# Mutating a nanobody against an AAA+ ATPase domain-containing protein

The target was an AAA+ ATPase domain-containing protein from Bacilli: MEYIFLSGIHGVGKSTLVTKLRKEIEIKSFSVSDLIRRAGNNINTTAKNVSGISRNQELWKNELNKIEQDGCILLLDGHFCLLDSNSNITMLPFSTFEGTNMLKIILMQNKPQVIRERLLKRDNNEYSIELLEEFQNSEIRQTIKYSEQRNIELFIYDETEPFQELINFVRS

The starting binder was a nanobody, numbered sequentially along its chain: QLQLVESGGGLVQAGGSLRLSCTASGSAKLMGWFRQGPGKEREFVAYILLSLGNTYYADSVKGRFTISRDNAKNTLYLQMNSLKSEDTAVYYCAARSSSSGGRPVWGKGTRVTVSS

Computed backbone of the complex, before any changes:
């Protein structure tokens, strides 16, 4: 199952971006946690829990392969890094994505101030700018590293990028 | 079409310093350096993400190499200090832009030889 991976930390604006993309392109979009839930795993804890990451990684891959594309582009919302309850940043091993067919990567980035504001509104959590900078830098670094190691096309998107260029990338 | 021209390579003694330059003919979002040593695969050296200014270095060069950019000259630099024989390679500049379609555009490379 071919898919486009949408990378970026929480609060960067991925769901808004998916909504904009759907206005122009026929897309089916899922997160890794959505796929784990479809597998019938008990979702009392999310896949974002660092202690449960390795146990859940094969479950979502099986669900990914069951999706009927119906001519749609498949977009998978995910990340390469996690932030645990102690504010520690953990890198997912790149083997997490082995056995999948990641066609392209969209890396969404934003100013840490914007991310902080979104997270405060959505989750009523106040994160330091410094932590969000570090978290986003880690995600960006891992995304670029993965793209280079696997020779996967990478488009870096933020609010200053013309949206038509992203559309062109997705359709190419 | 984005084009990249490297310069600054040469022969230098171990422990010495060298500065590489890469001039771009257009704008880019991400610029970086890669290298290929004799009989080795091309390996990552350093990136700079121009929109946020983030830099990232391979472990083997961290603390010795510094990547920077002069926006006015549209030029990327790699300052290489404390050079070792293992740093001997052809160094390539790479860039990504919207017009490059998600793939890096590569320069022709500049050779660095570190003598012991």

All structures and binding outcomes here were computed predictions, not measurements.

1. With S98P in the binder's CDR3, binding was likely poorer than at the start. Serine had hydrogen-bonded to target E161 and rested against E165. Proline kept the E165 contact and reached target F155, but had no hydroxyl for E161 and may also have constrained the loop.

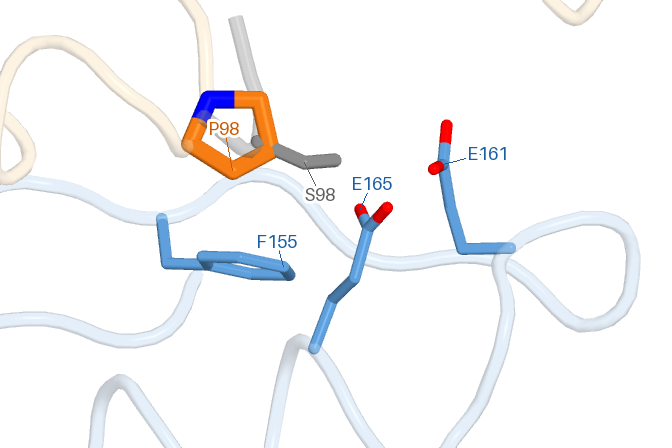
S98P near target F155, E161 and E165, with the old side chain gray, the new one orange and target residues blue. Here and below, any dashes link polar atoms that lie close in one sampled model; a bond that most other predictions lack is treated as absent in the text.

2. Following S98G, predicted binding was reduced. Glycine gave up both of serine's contacts and only grazed target F155, although binder K29 gained packing against target E161. Both replacements suggested that serine's small polar side chain was useful here, and S98 stayed.

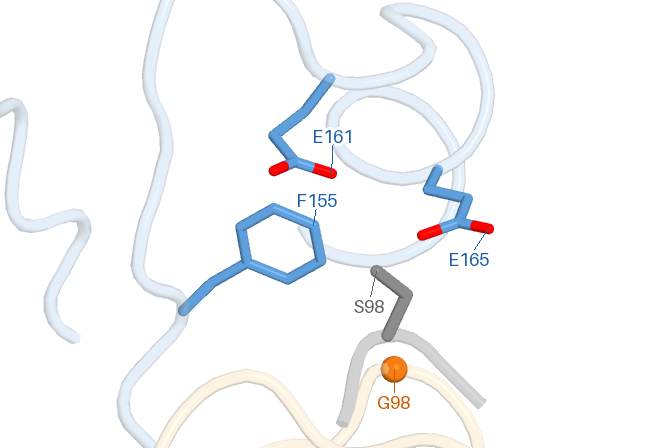
S98G near target F155, E161 and E165.

3. The CDR3 mutation G101Y greatly weakened predicted binding and was dropped. Tyrosine, like glycine, only brushed target E153 and F169. The losses lay elsewhere: binder K29 left target I156 and D158, and binder S51 lost its hydrogen bond to target Q109. Replacing a flexible glycine may have shifted how the nanobody sat.

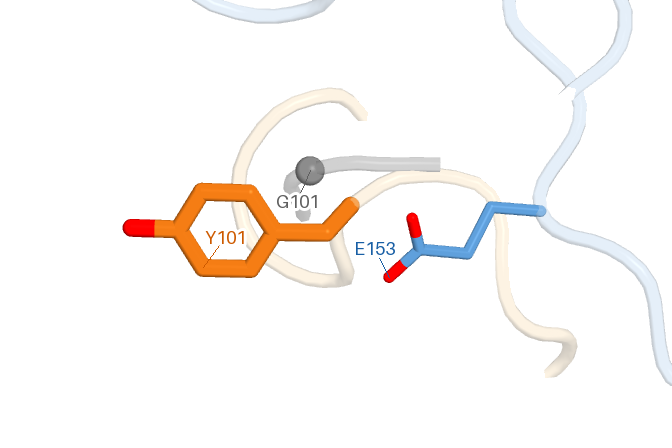
G101Y beside target E153.

4. The CDR2 variant L52D was predicted to bind far more weakly than the parent sequence, still the starting design. Leucine had lain against target Q109, but the variant could not be placed reliably, so its contacts were unknown. The cost of partly burying a charge was one possible reason.

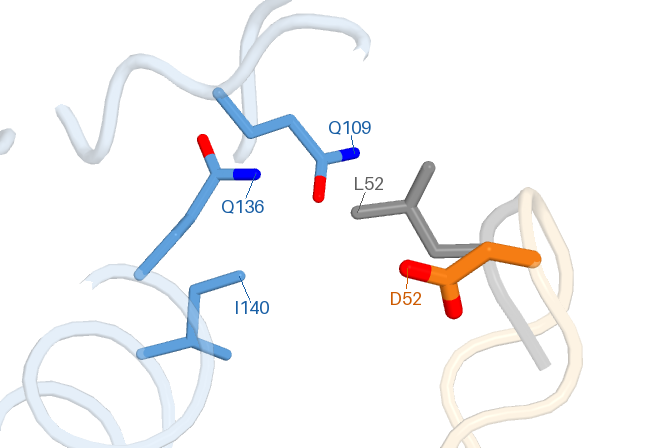
L52D laid onto the earlier design's pose, with target Q109, Q136 and I140.

5. The modelled interface for N54L+G102N was worse, and neither mutation was kept. In CDR2, L54 traded a hydrogen bond to target N137 for packing against N137 and I140. In CDR3, N102 touched target L154 and F155 but lost glycine's backbone hydrogen bond with L154. Binder F34 also left target E148. The effects of the two mutations could not be separated.

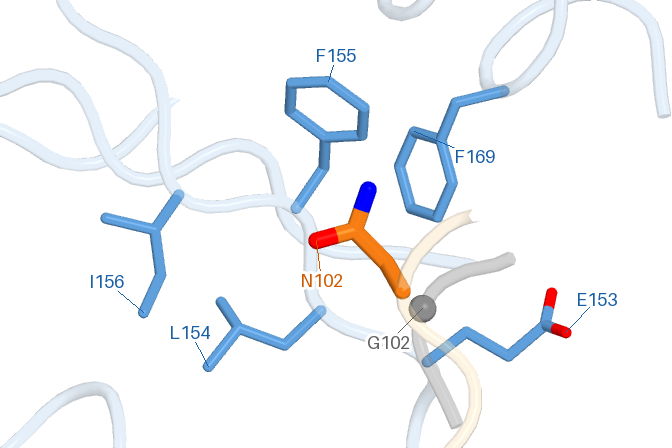
G102N with target E153, L154, F155, I156 and F169.

6. With Y56F, at the end of CDR2, binding was likely better. Tyrosine had scarcely reached target R141, whereas phenylalanine settled against N137, I140 and R141 on a target helix, perhaps more easily without a hydroxyl to accommodate. Although binder K29 and R103 lost their salt bridges to target D158 and E153, respectively, this variant became the parent sequence.

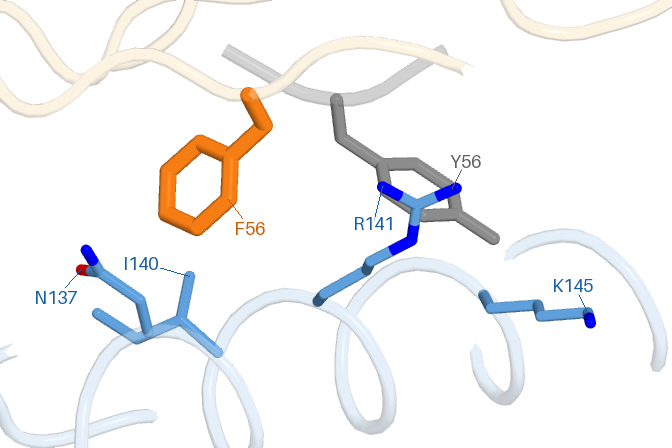
Y56F with target N137, I140, R141 and K145.

7. Following R96Y in CDR3, predicted binding was reduced, so the parent sequence stood. Both side chains lay against target L154, but tyrosine hydrogen-bonded to target E148 where arginine had bonded to S147. Binder S98 also lost its packing against target E165, suggesting that this loop did not readily accommodate the ring.

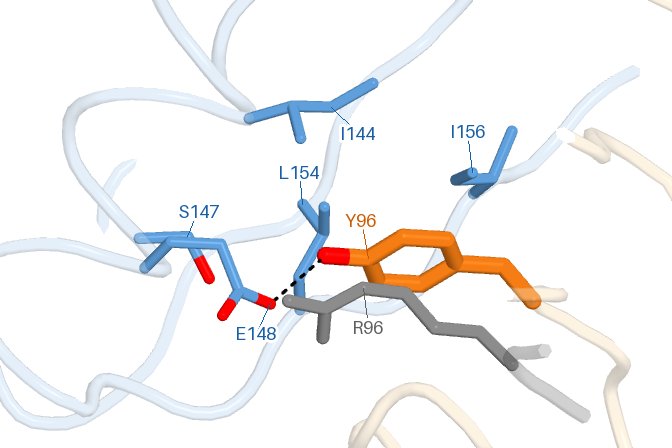
R96Y with target I144, S147, E148, L154 and I156.

8. The CDR3 mutation G102F left predicted binding about the same and was not kept. Phenylalanine leaned on target E153, and the backbone hydrogen bond with target L154 disappeared. Binder S98 left target E165 while binder L52 reached target D158, so gains and losses may have cancelled.

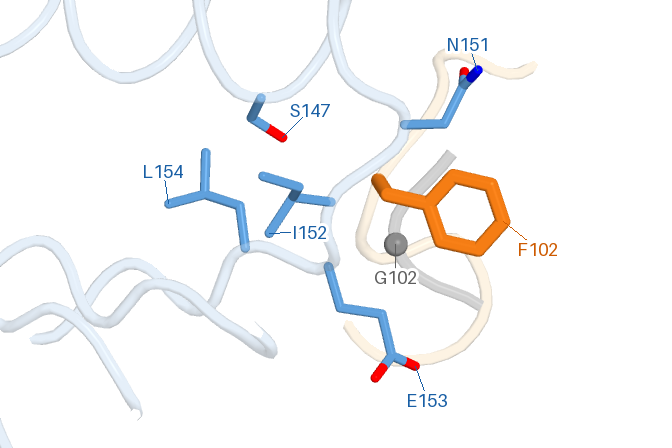
G102F with the old binder laid onto the new pose, near target N151, I152, E153 and L154.

9. The R96Y+P104L variant was predicted to bind more strongly and became the parent sequence. Y96 now kept the hydrogen bond to target S147 and covered the hydrophobic I144, L154 and I156. Further along CDR3, where proline had made no lasting contact, L104 packed against target E148 and hydrogen-bonded to it through the backbone. Binder R103 gained a salt bridge to the same glutamate. Since R96Y alone had been worse, P104L made the difference in this pairing, plausibly by freeing the loop and supplying the backbone NH that proline lacks.

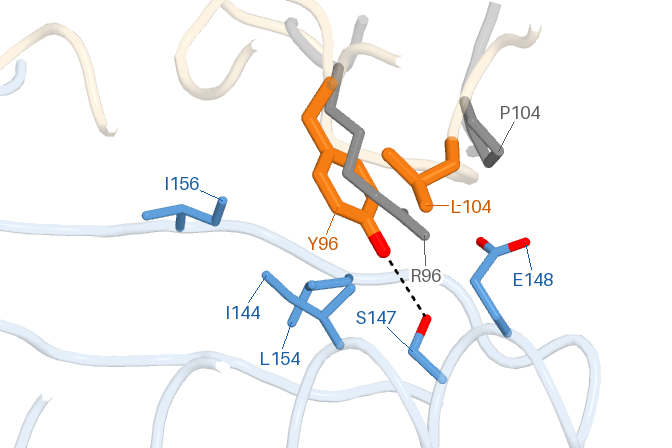
R96Y+P104L with target I144, S147, E148, L154 and I156.

10. The modelled interface for G102F, retried on the new parent sequence, was about as good as with glycine. This time the backbone hydrogen bond with target L154 survived, and the ring met target E153, F155 and F169. However, binder K29 lost a hydrogen bond to the backbone of target I156, and binder R103 lost packing against target E148, possibly offsetting the gain. G102 stayed.

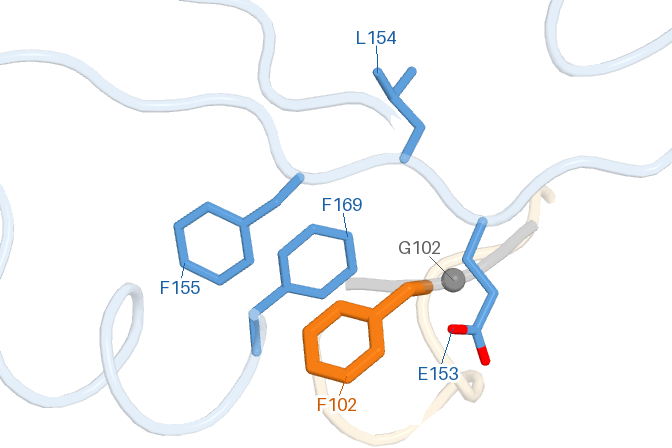
G102F with target E153, L154, F155 and F169.

11. With L104V, binding was likely much poorer, and leucine was retained. Valine still touched target E148 but lost the backbone hydrogen bond, and binder L49, S51 and N54 lost contacts with target I156, T160 and Q109, respectively. Valine also has a backbone NH, so merely removing proline seemed insufficient. Its shorter, β-branched side chain may have held the loop differently.

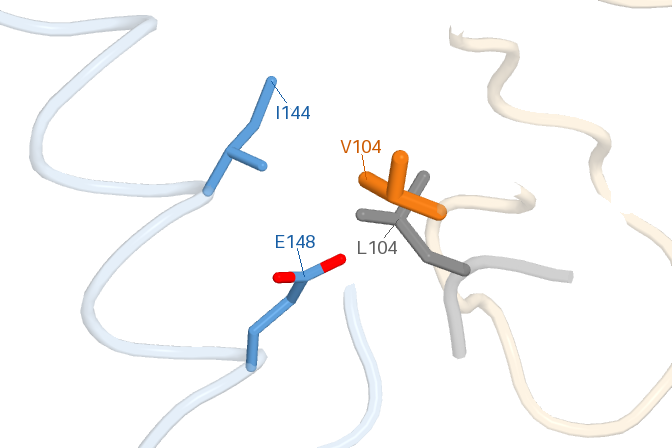
L104V beside target I144 and E148.

12. Following the reversion F56Y, predicted binding was enhanced, and tyrosine was carried forward. Phenylalanine had rested on target N137 and R141, whereas tyrosine lay against E133 and N137 and hydrogen-bonded to Q136. Binder Y47 gained contacts with target N137 and R141, and binder N54 bonded to the backbone of target N110. The preference of trial 6 had reversed, perhaps because the CDR3 mutations had reseated the binder and given the hydroxyl a partner.

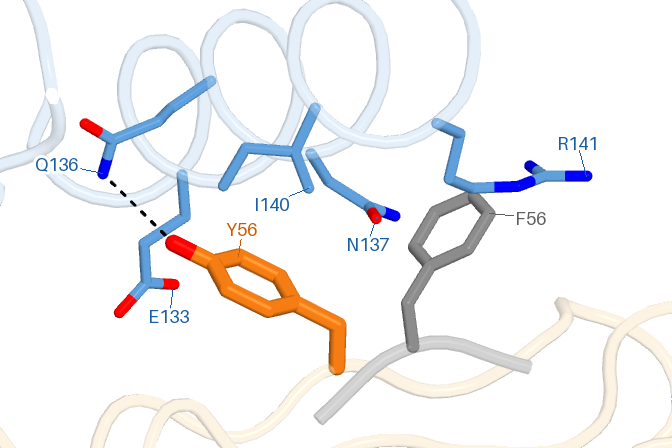
F56Y with target E133, Q136, N137, I140 and R141.

13. Y47D, at the start of CDR2, greatly weakened predicted binding and was discarded. Aspartate preserved a hydrogen bond to target N137 but lost the ring's packing against I140 and R141. Contacts made by binder K29 and S51 went too. The helix seemed to need a broad packing surface here more than a negative charge near target R141.

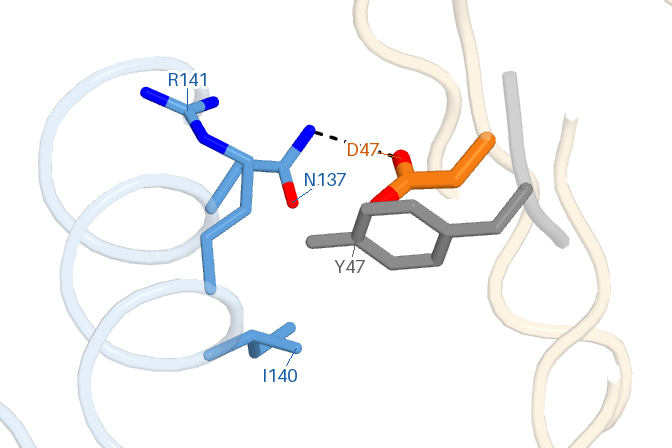
Y47D with target N137, I140 and R141.

14. The CDR3 variant S99V was predicted to bind on par with the parent sequence and was not adopted. Serine had only skimmed target F155 and E165, and valine made no consistent contact, as might be expected at the edge of an interface.

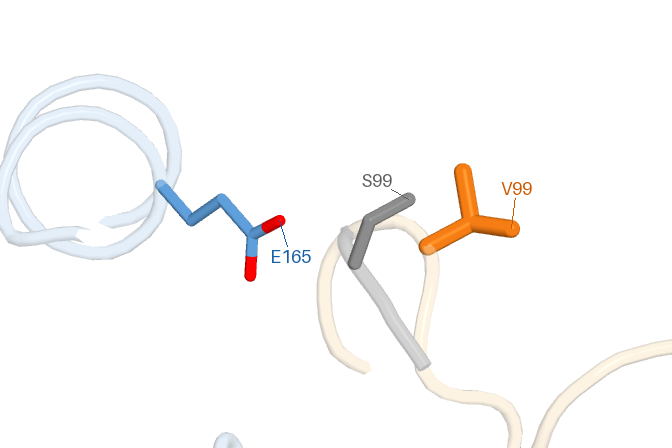
S99V near target E165.

15. The modelled interface for R103K, also in CDR3, was worse, so arginine stayed. It had packed against target E148 and N151, formed a salt bridge with E148, and hydrogen-bonded to N151 and the E148 backbone. Lysine hardly reached target N151 and E153. Charge alone apparently could not replace the guanidinium group, which can donate several hydrogen bonds at once.

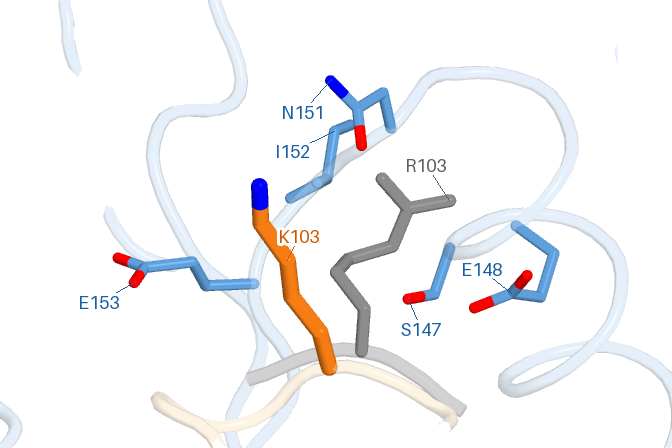
R103K with target S147, E148, N151, I152 and E153.

16. With L30F in CDR1, binding was likely better, and the mutation was kept. Leucine had touched only target I156 in the parent sequence, whereas phenylalanine spanned I144 and I156, probably filling this hydrophobic patch more fully. Binder F44 also gained packing against target I144 and K145. The improvement came even though binder K29 lost a salt bridge to target E165 and binder Y56 left target E133 and Q136.

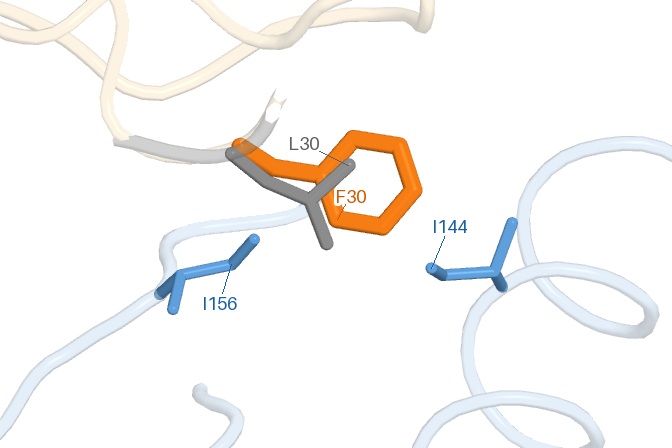
L30F with target I144 and I156.

The best design carried L30F+R96Y+P104L, had a confidently modelled interface and was predicted to bind far better than the start: QLQLVESGGGLVQAGGSLRLSCTASGSAKFMGWFRQGPGKEREFVAYILLSLGNTYYADSVKGRFTISRDNAKNTLYLQMNSLKSEDTAVYYCAAYSSSSGGRLVWGKGTRVTVSS

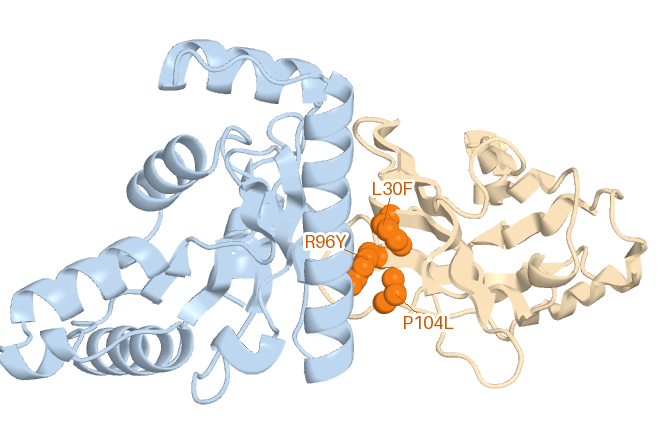
The whole final complex, with the target pale blue, the binder pale orange and side chains that differ from the start as orange spheres.

Against this target, the predictions favored aromatic side chains at binder positions 30 and 96 over the hydrophobic patch of target I144, L154 and I156, with Y96 helping only alongside L104. Binder L104 and R103 held target E148, binder Y47 covered target I140 and R141, and binder L52 lay on the target loop at Q109. Polar contacts from binder K29, S51, N54 and the G102 backbone supported these. The choice between phenylalanine and tyrosine at binder position 56 depended on the rest of the sequence.

The models argued against aspartate at binder positions 47 or 52, tyrosine at 101, lysine at 103, valine at 104 and, in the starting design, proline or glycine at 98. Extra hydrophobic bulk at 99 or 102 brought no predicted gain.